# A minibinder for a PadR transcription regulator

A tyrosine near the start of a helix, offering both an aromatic face and a hydrogen-bonding hydroxyl, was the landmark of this binding site. It belonged to the target, a transcription regulator PadR N-terminal domain-containing protein from Actinomycetota, and its partner was a helical minibinder of 80 residues. All structures here were predicted, and all changes in binding were computed from them rather than measured.

Target sequence: MTRQNPPLTEPQYFILASLMDGPLHGYGIIKAAEQATDGRLRIAVGTLYGALERMERAGLVAAGHEEIVDGRARRYYRLTEDGTEALGREALRMQQAAAVVIGRSRDAGAAPA

Starting binder: SAARDLTPRERRRYARRLYPILSRRLTELLEMFGATPGEIARHRRNLRRELRTGRLIRTAARAALTDPSAENAVLAQVPR

That tyrosine, target Tyr27, lay against the binder's first two helices. Binder Phe33 sat between it and a hydrophobic patch formed by target Val45, Leu48, Tyr49 and Leu52. Nearby target strands presented Arg72, Arg74 and Arg75, while the binder's last residue, Arg80, reached target Glu34. Each design was made from the running best, initially the starting binder.

Design 1 put phenylalanine in place of Leu29, a first-helix residue that rested against target Val45 and Tyr49. The mutation was predicted to be severely damaging. No reliable binding pose emerged, perhaps because the space beside those residues could not accommodate a rigid ring.

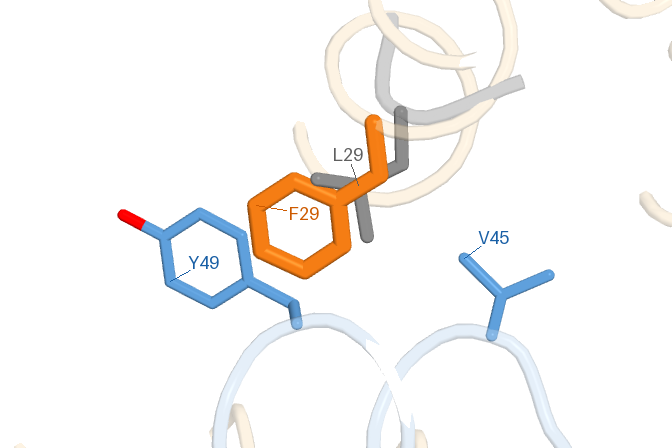
Phenylalanine (new, orange) in place of Leu29 (old, gray), with target Val45 and Tyr49 in blue. Each close-up shows one of several predicted models, with close polar atoms joined by dashes; the description keeps to bonds found in a majority of the models.

Design 2 had alanine in place of both Ser23 and Met32 in the first helix. Ser23 made no lasting target contact, whereas Met32 touched target Tyr49 and shared a backbone hydrogen bond with target Arg75. The design ranked lower than the running best. Ala32 kept the backbone bond but lost the tyrosine contact. Removing that packing with nothing to compensate may have been costly, although the two mutations were not separated.

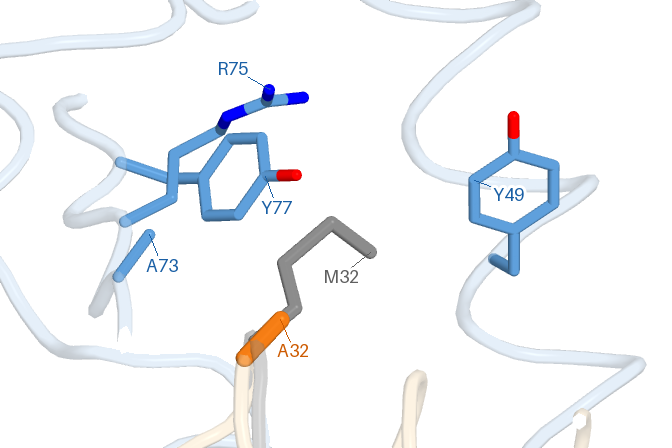
Alanine in place of Met32, with target Tyr49, Arg75 and Tyr77.

Design 3 combined arginine in place of Met32, the neighbor of target Tyr49 and Arg75, with aspartate in place of Arg80, which lay against target Ile30 and Ile43 and formed a salt bridge with target Glu34. It was inferior by the score, and its pose was uncertain. Either mutation could have brought like charges together, Arg32 with target Arg75 or Asp80 with target Glu34.

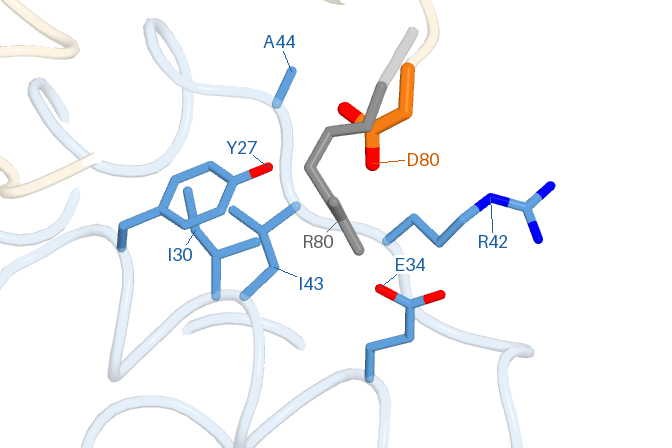
Aspartate in place of Arg80, with target Ile30, Glu34, Arg42 and Ile43.

Design 4 paired arginine in place of Met32 with leucine in place of Phe33. From the end of the first helix, Phe33 had covered the hydrophobic patch and made backbone hydrogen bonds with target Gly26 and Tyr27. The pair was predicted to diminish binding sharply. The binder could not be placed reliably. Leucine may have underfilled the pocket, but the arginine could also have been responsible.

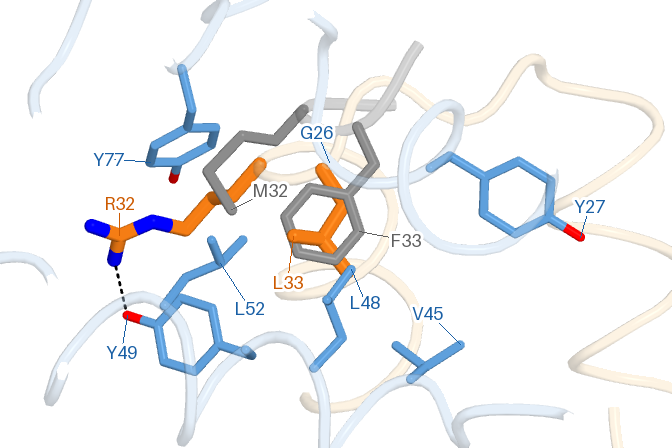
Leucine in place of Phe33 and arginine in place of Met32, with target Tyr27, Val45, Leu48 and Tyr49.

Design 5 carried arginine in place of Leu75, a fourth-helix residue that only grazed target Ala44 and Gly46. It ranked far lower and gave no dependable pose. Such light contacts did not explain the result; possibly the leucine supported the binder's own fold, or a charge was unwelcome there.

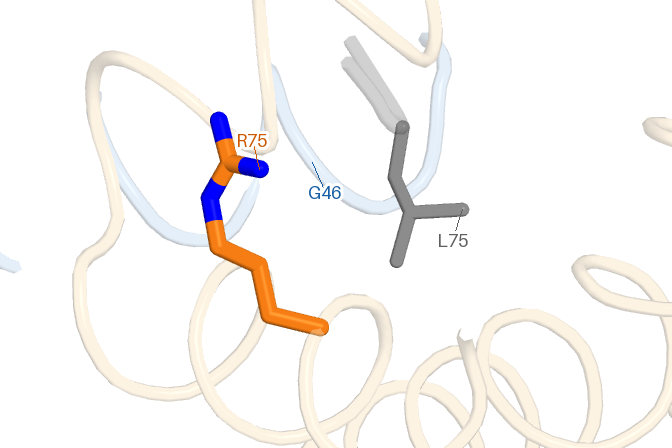
Arginine in place of Leu75 near target Gly46, with the variant laid onto the earlier pose.

Design 6 introduced glutamate in place of Met32, beside target Tyr49 and Arg75, and glutamine in place of Glu71, a fourth-helix residue with no regular target partner. The combination was predicted to be advantageous and became the running best. Glu32 retained the backbone bond to target Arg75 and gave up the tyrosine contact. An acid near the target's arginine-rich strands may have more than repaid that loss, though no salt bridge appeared in this model and Gln71 might have contributed.

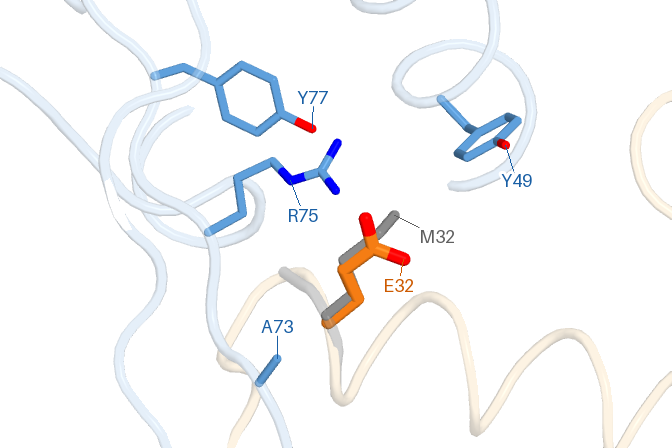
Glutamate in place of Met32, with target Tyr49, Ala73, Arg75 and Tyr77.

Design 7 made three loop mutations: aspartate in place of Gly34, methionine in place of Ala35 and isoleucine in place of Arg80. Gly34 had brushed target Tyr27 and Arg74, Ala35 had rested on target Tyr27, and Arg80 had engaged target Ile30, Glu34, Arg42 and Ile43. The design was far inferior by the score, with no trustworthy pose. Straining the turn at Gly34 and removing the terminal charge were both plausible causes.

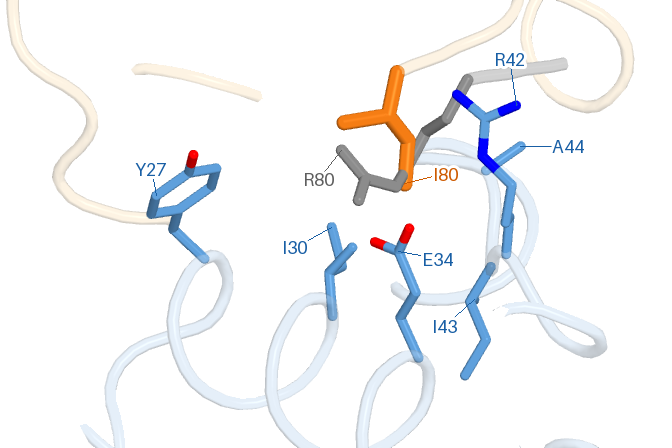
Isoleucine in place of Arg80, with target Ile30, Glu34, Arg42 and Ile43.

Design 8 put glutamate in place of Thr59, in the third helix and without consistent target contact. The mutation was predicted to diminish binding. Glu59 found no partner either, although binder Glu32 gained a salt bridge to target Arg75. The contacts left the decline unexplained.

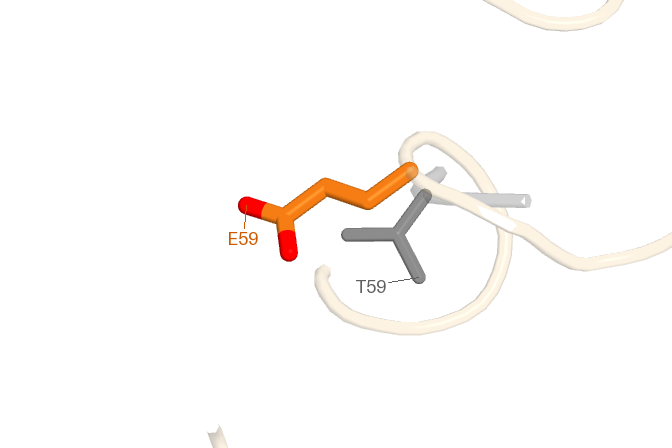
Glutamate in place of Thr59, with no target residue near enough to be drawn.

Design 9 had tryptophan in place of Leu26, which met target Val45 from the first helix, and serine in place of His43, which packed against and hydrogen-bonded to target Tyr27 from the second. It ranked much lower. Trp26 reached target Val45 and Gly46, but Ser43 scarcely met target Tyr27, which also lost packing from binder Leu30 and a hydrogen bond from binder Arg42. Binder Arg80 slipped off target Arg42. The loosened grip on the tyrosine probably mattered, whichever mutation caused it.

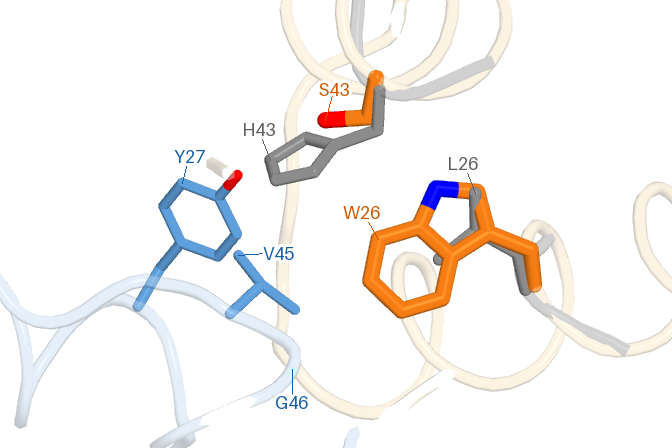
Tryptophan in place of Leu26 and serine in place of His43, with target Tyr27, Val45 and Gly46 and the old binder laid onto the new pose.

Design 10 used isoleucine in place of Leu29, next to target Val45 and Tyr49. This was predicted to boost binding and was carried forward. Ile29 kept both partners, and binder Arg25 gained a hydrogen bond to target Tyr49. Shifting the branch point without adding volume may have let that tyrosine settle more favorably against the helix.

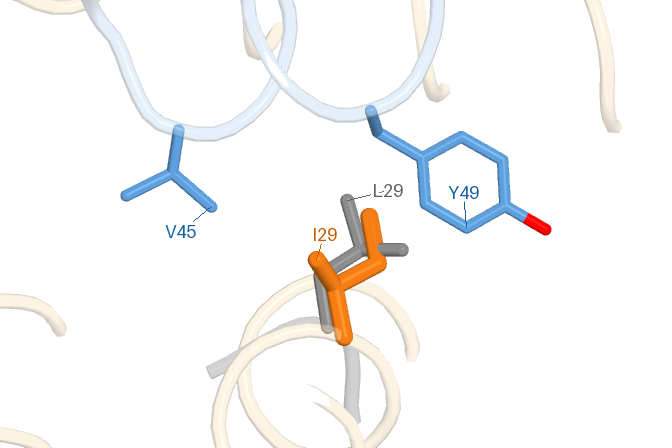
Isoleucine in place of Leu29, with target Val45 and Tyr49.

Design 11 put leucine in place of Glu31, a first-helix residue then in glancing contact with target Arg72 and Arg74. The mutation was predicted to be tolerated, with essentially no change, and the running best stood. Leu31 lay against target Arg72, but packing on a flexible, probably exposed side chain apparently added little.

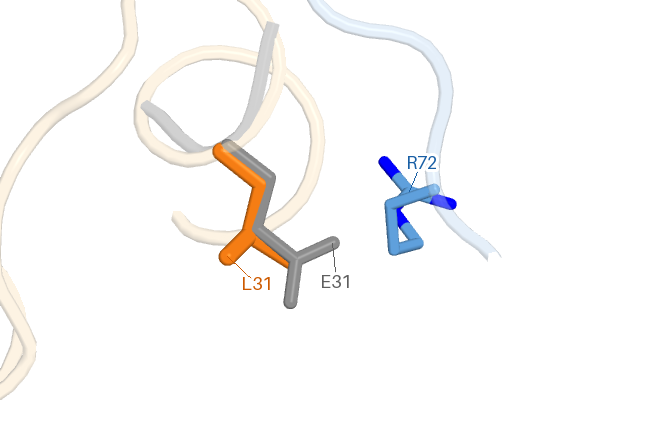
Leucine in place of Glu31, with target Arg72.

Design 12 combined leucine in place of Ile29, beside target Val45 and Tyr49, with glycine in place of Asn46 and serine in place of Pro68, which lay off the interface in the second and fourth helices. By the score it was inferior. Leu29 kept the same partners, but binder Arg25 lost its bond to target Tyr49, and binder Arg80 exchanged a hydrogen bond to the backbone of target Ile43 for one to target Tyr27. This fitted a preference for isoleucine, although glycine could also have weakened its helix.

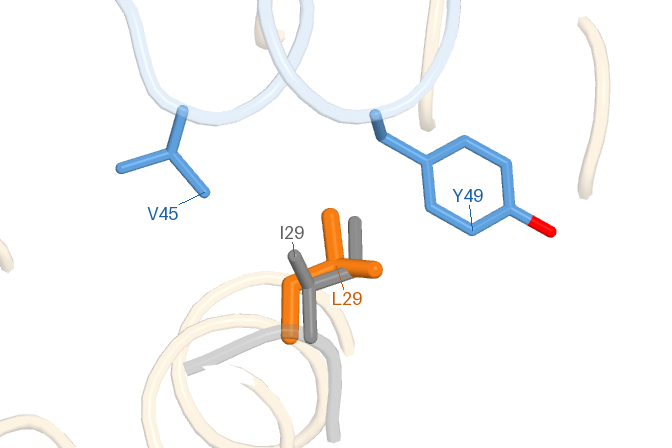
Leucine in place of Ile29, with target Val45 and Tyr49.

Design 13 introduced tryptophan in place of Asp5, tryptophan in place of Phe33 and phenylalanine in place of Glu50. Phe33 occupied the hydrophobic pocket, while Asp5, in the opening loop, and Glu50, in the second helix, had no persistent target contacts. Superior by the score, this became the running best. Trp33 preserved the old packing, reached target Ile30 and hydrogen-bonded to target Tyr77, keeping the backbone bond to target Tyr27 but not to Gly26. Its larger ring, with an NH donor, was the likeliest cause, since Trp5 and Phe50 stayed off the interface, but it was not tested alone.

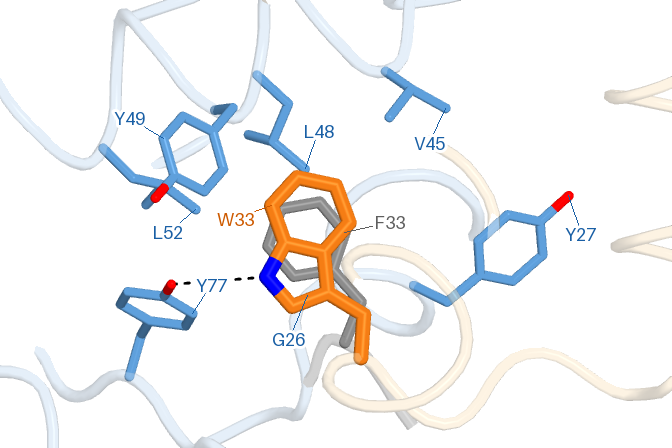
Tryptophan in place of Phe33, with target Tyr27, Val45, Leu48, Tyr49, Leu52 and Tyr77.

Design 14 had histidine in place of Ile29, which touched target Tyr49, and phenylalanine in place of Arg80, which paired with target Glu34 and lay along target Ile30 and the Arg42 to Ala44 loop. The mutations were predicted to be very damaging. His29 met target Val45 and Tyr49, while Phe80 kept only packing against target Ile30 and Arg42. Binder Arg25, Trp33 and Ala76 lost contacts with target Tyr49, Ile30 and Thr47, respectively. The missing salt bridge and an awkward ring at position 29 may both have counted.

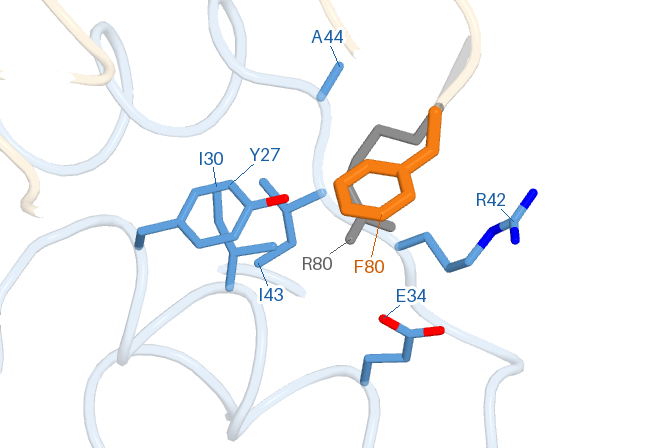
Phenylalanine in place of Arg80, with target Ile30, Glu34, Arg42 and Ala44.

Design 15 put aspartate in place of Glu39, a second-helix residue that leaned on target Tyr27 and formed a salt bridge with target Lys31. It ranked lower. Asp39 still touched the tyrosine but lost the bridge, suggesting that the same charge on a side chain one carbon shorter could not reach the lysine.

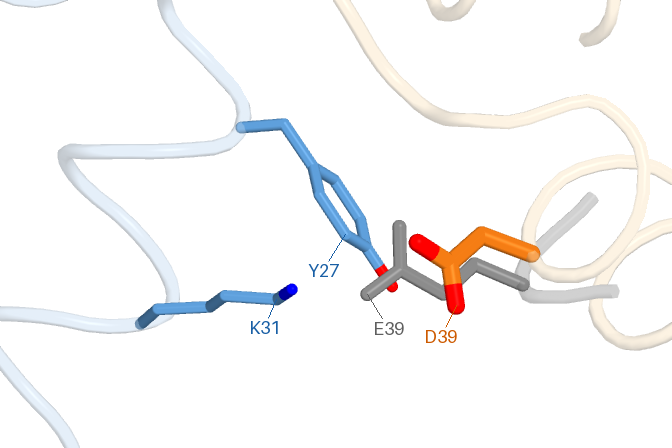
Aspartate in place of Glu39, with target Tyr27 and Lys31.

Design 16 joined tyrosine in place of Leu26, against target Val45, with aspartate in place of Glu32, which now held target Arg75 through packing, a salt bridge and the backbone bond. Together they were predicted to diminish binding greatly. Tyr26 still met the valine, and Asp32 kept the bridge and backbone bond, trading its packing for another hydrogen bond to that arginine's backbone. Binder Trp33 gained packing on target Tyr77 but lost it on target Tyr27 and Ile30, so either mutation may have unseated the tryptophan.

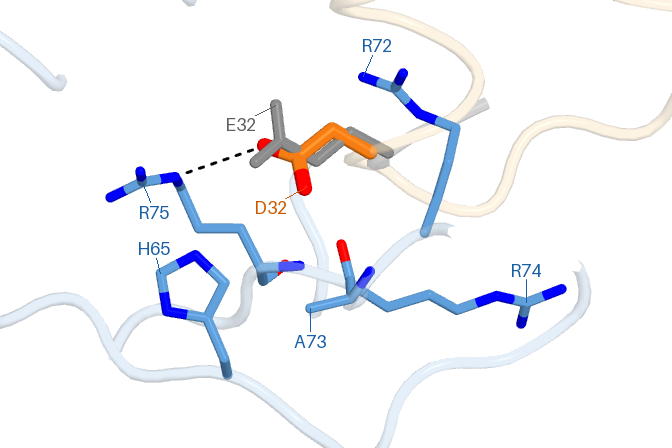
Aspartate in place of Glu32, with target His65, Arg72, Arg74 and Arg75.

Design 17 carried phenylalanine in place of Glu31, by then in a salt bridge with target Arg72. It ranked about level with the running best and was not retained. Phe31 lay against target Val69 and Arg72, and its backbone hydrogen-bonded to target Arg74. These contacts seemed merely to offset the lost charge pair.

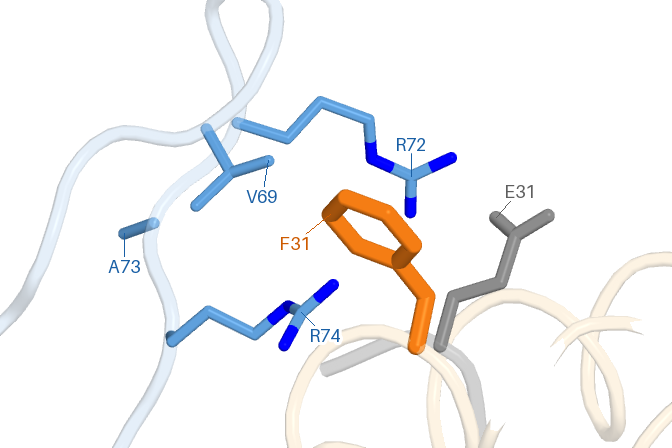
Phenylalanine in place of Glu31, with target Val69, Arg72 and Arg74.

Design 18 had asparagine in place of Ile29 and tryptophan in place of both Glu31 and Arg80. Ile29 had touched target Tyr49, and the other two had formed salt bridges with target Arg72 and Glu34, respectively. The result was far inferior by the score, and no convincing complex was modelled. Because position 31 had accepted hydrophobic residues, suspicion fell mainly on the polar Asn29 and the uncharged Trp80.

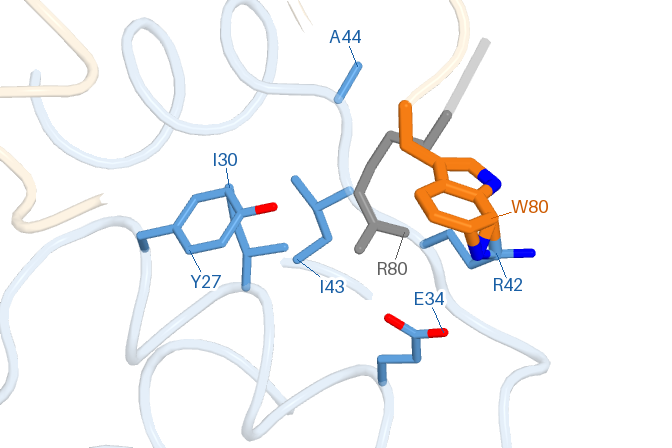
Tryptophan in place of Arg80, with target Ile30, Glu34, Arg42 and Ile43.

Design 19 contained only aspartate in place of Glu32, the partner of target Arg75. It was predicted to be tolerated, with no clear gain or loss, and glutamate stayed. Asp32 kept the backbone bond and packing without the salt bridge, so a nearby negative charge may have sufficed. By inference, the large decline in design 16 arose from Tyr26, alone or in combination with the aspartate.

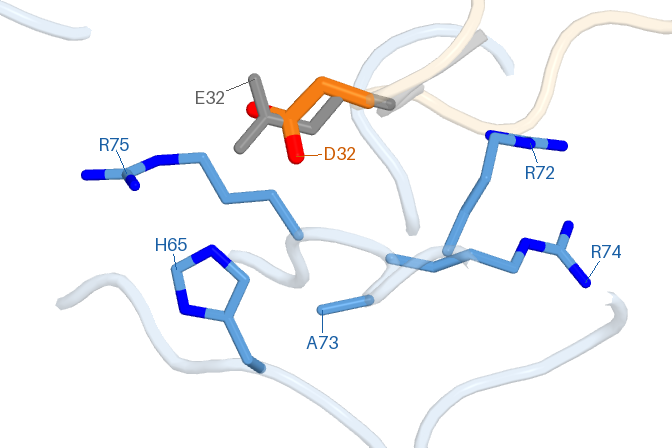
Aspartate in place of Glu32, with target His65 and Arg72 through Arg75.

The overall best was design 13, which ranked far higher than the starting binder and had a confidently predicted interface. It carried Glu32 and Gln71 from design 6, Ile29 from design 10, and its own Trp5, Trp33 and Phe50.

Final binder: SAARWLTPRERRRYARRLYPILSRRLTEILEEWGATPGEIARHRRNLRRFLRTGRLIRTAARAALTDPSAQNAVLAQVPR

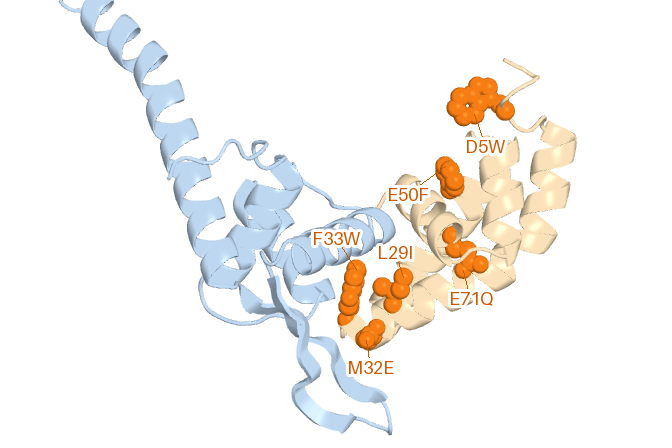
The final complex, with the target pale blue, the binder pale orange and side chains that differed from the start as orange spheres.

The predictions favored a large aromatic at binder position 33, with tryptophan both filling the hydrophobic pocket and bonding to target Tyr77. Beside target Val45 and Tyr49 they favored medium-sized aliphatic residues: leucine at 26 and isoleucine at 29. The leading designs also kept target Tyr27 enclosed by binder Leu30, Ala35, Glu39, Arg42 and His43.

Around this core, the predictions favored complementary charges: either acid at 32 near target Arg75, the full reach of glutamate at 39 for target Lys31, and arginine at 80 for target Glu34, although that arginine was only ever replaced alongside other mutations. Position 31 accepted glutamate, leucine or phenylalanine about equally. The single mutations to avoid were phenylalanine at 29, aspartate at 39, glutamate at 59 and arginine at 75. Combined mutations also argued, less directly, against aromatic bulk at 26, a positive charge at 32 and smaller side chains at 33 or 43.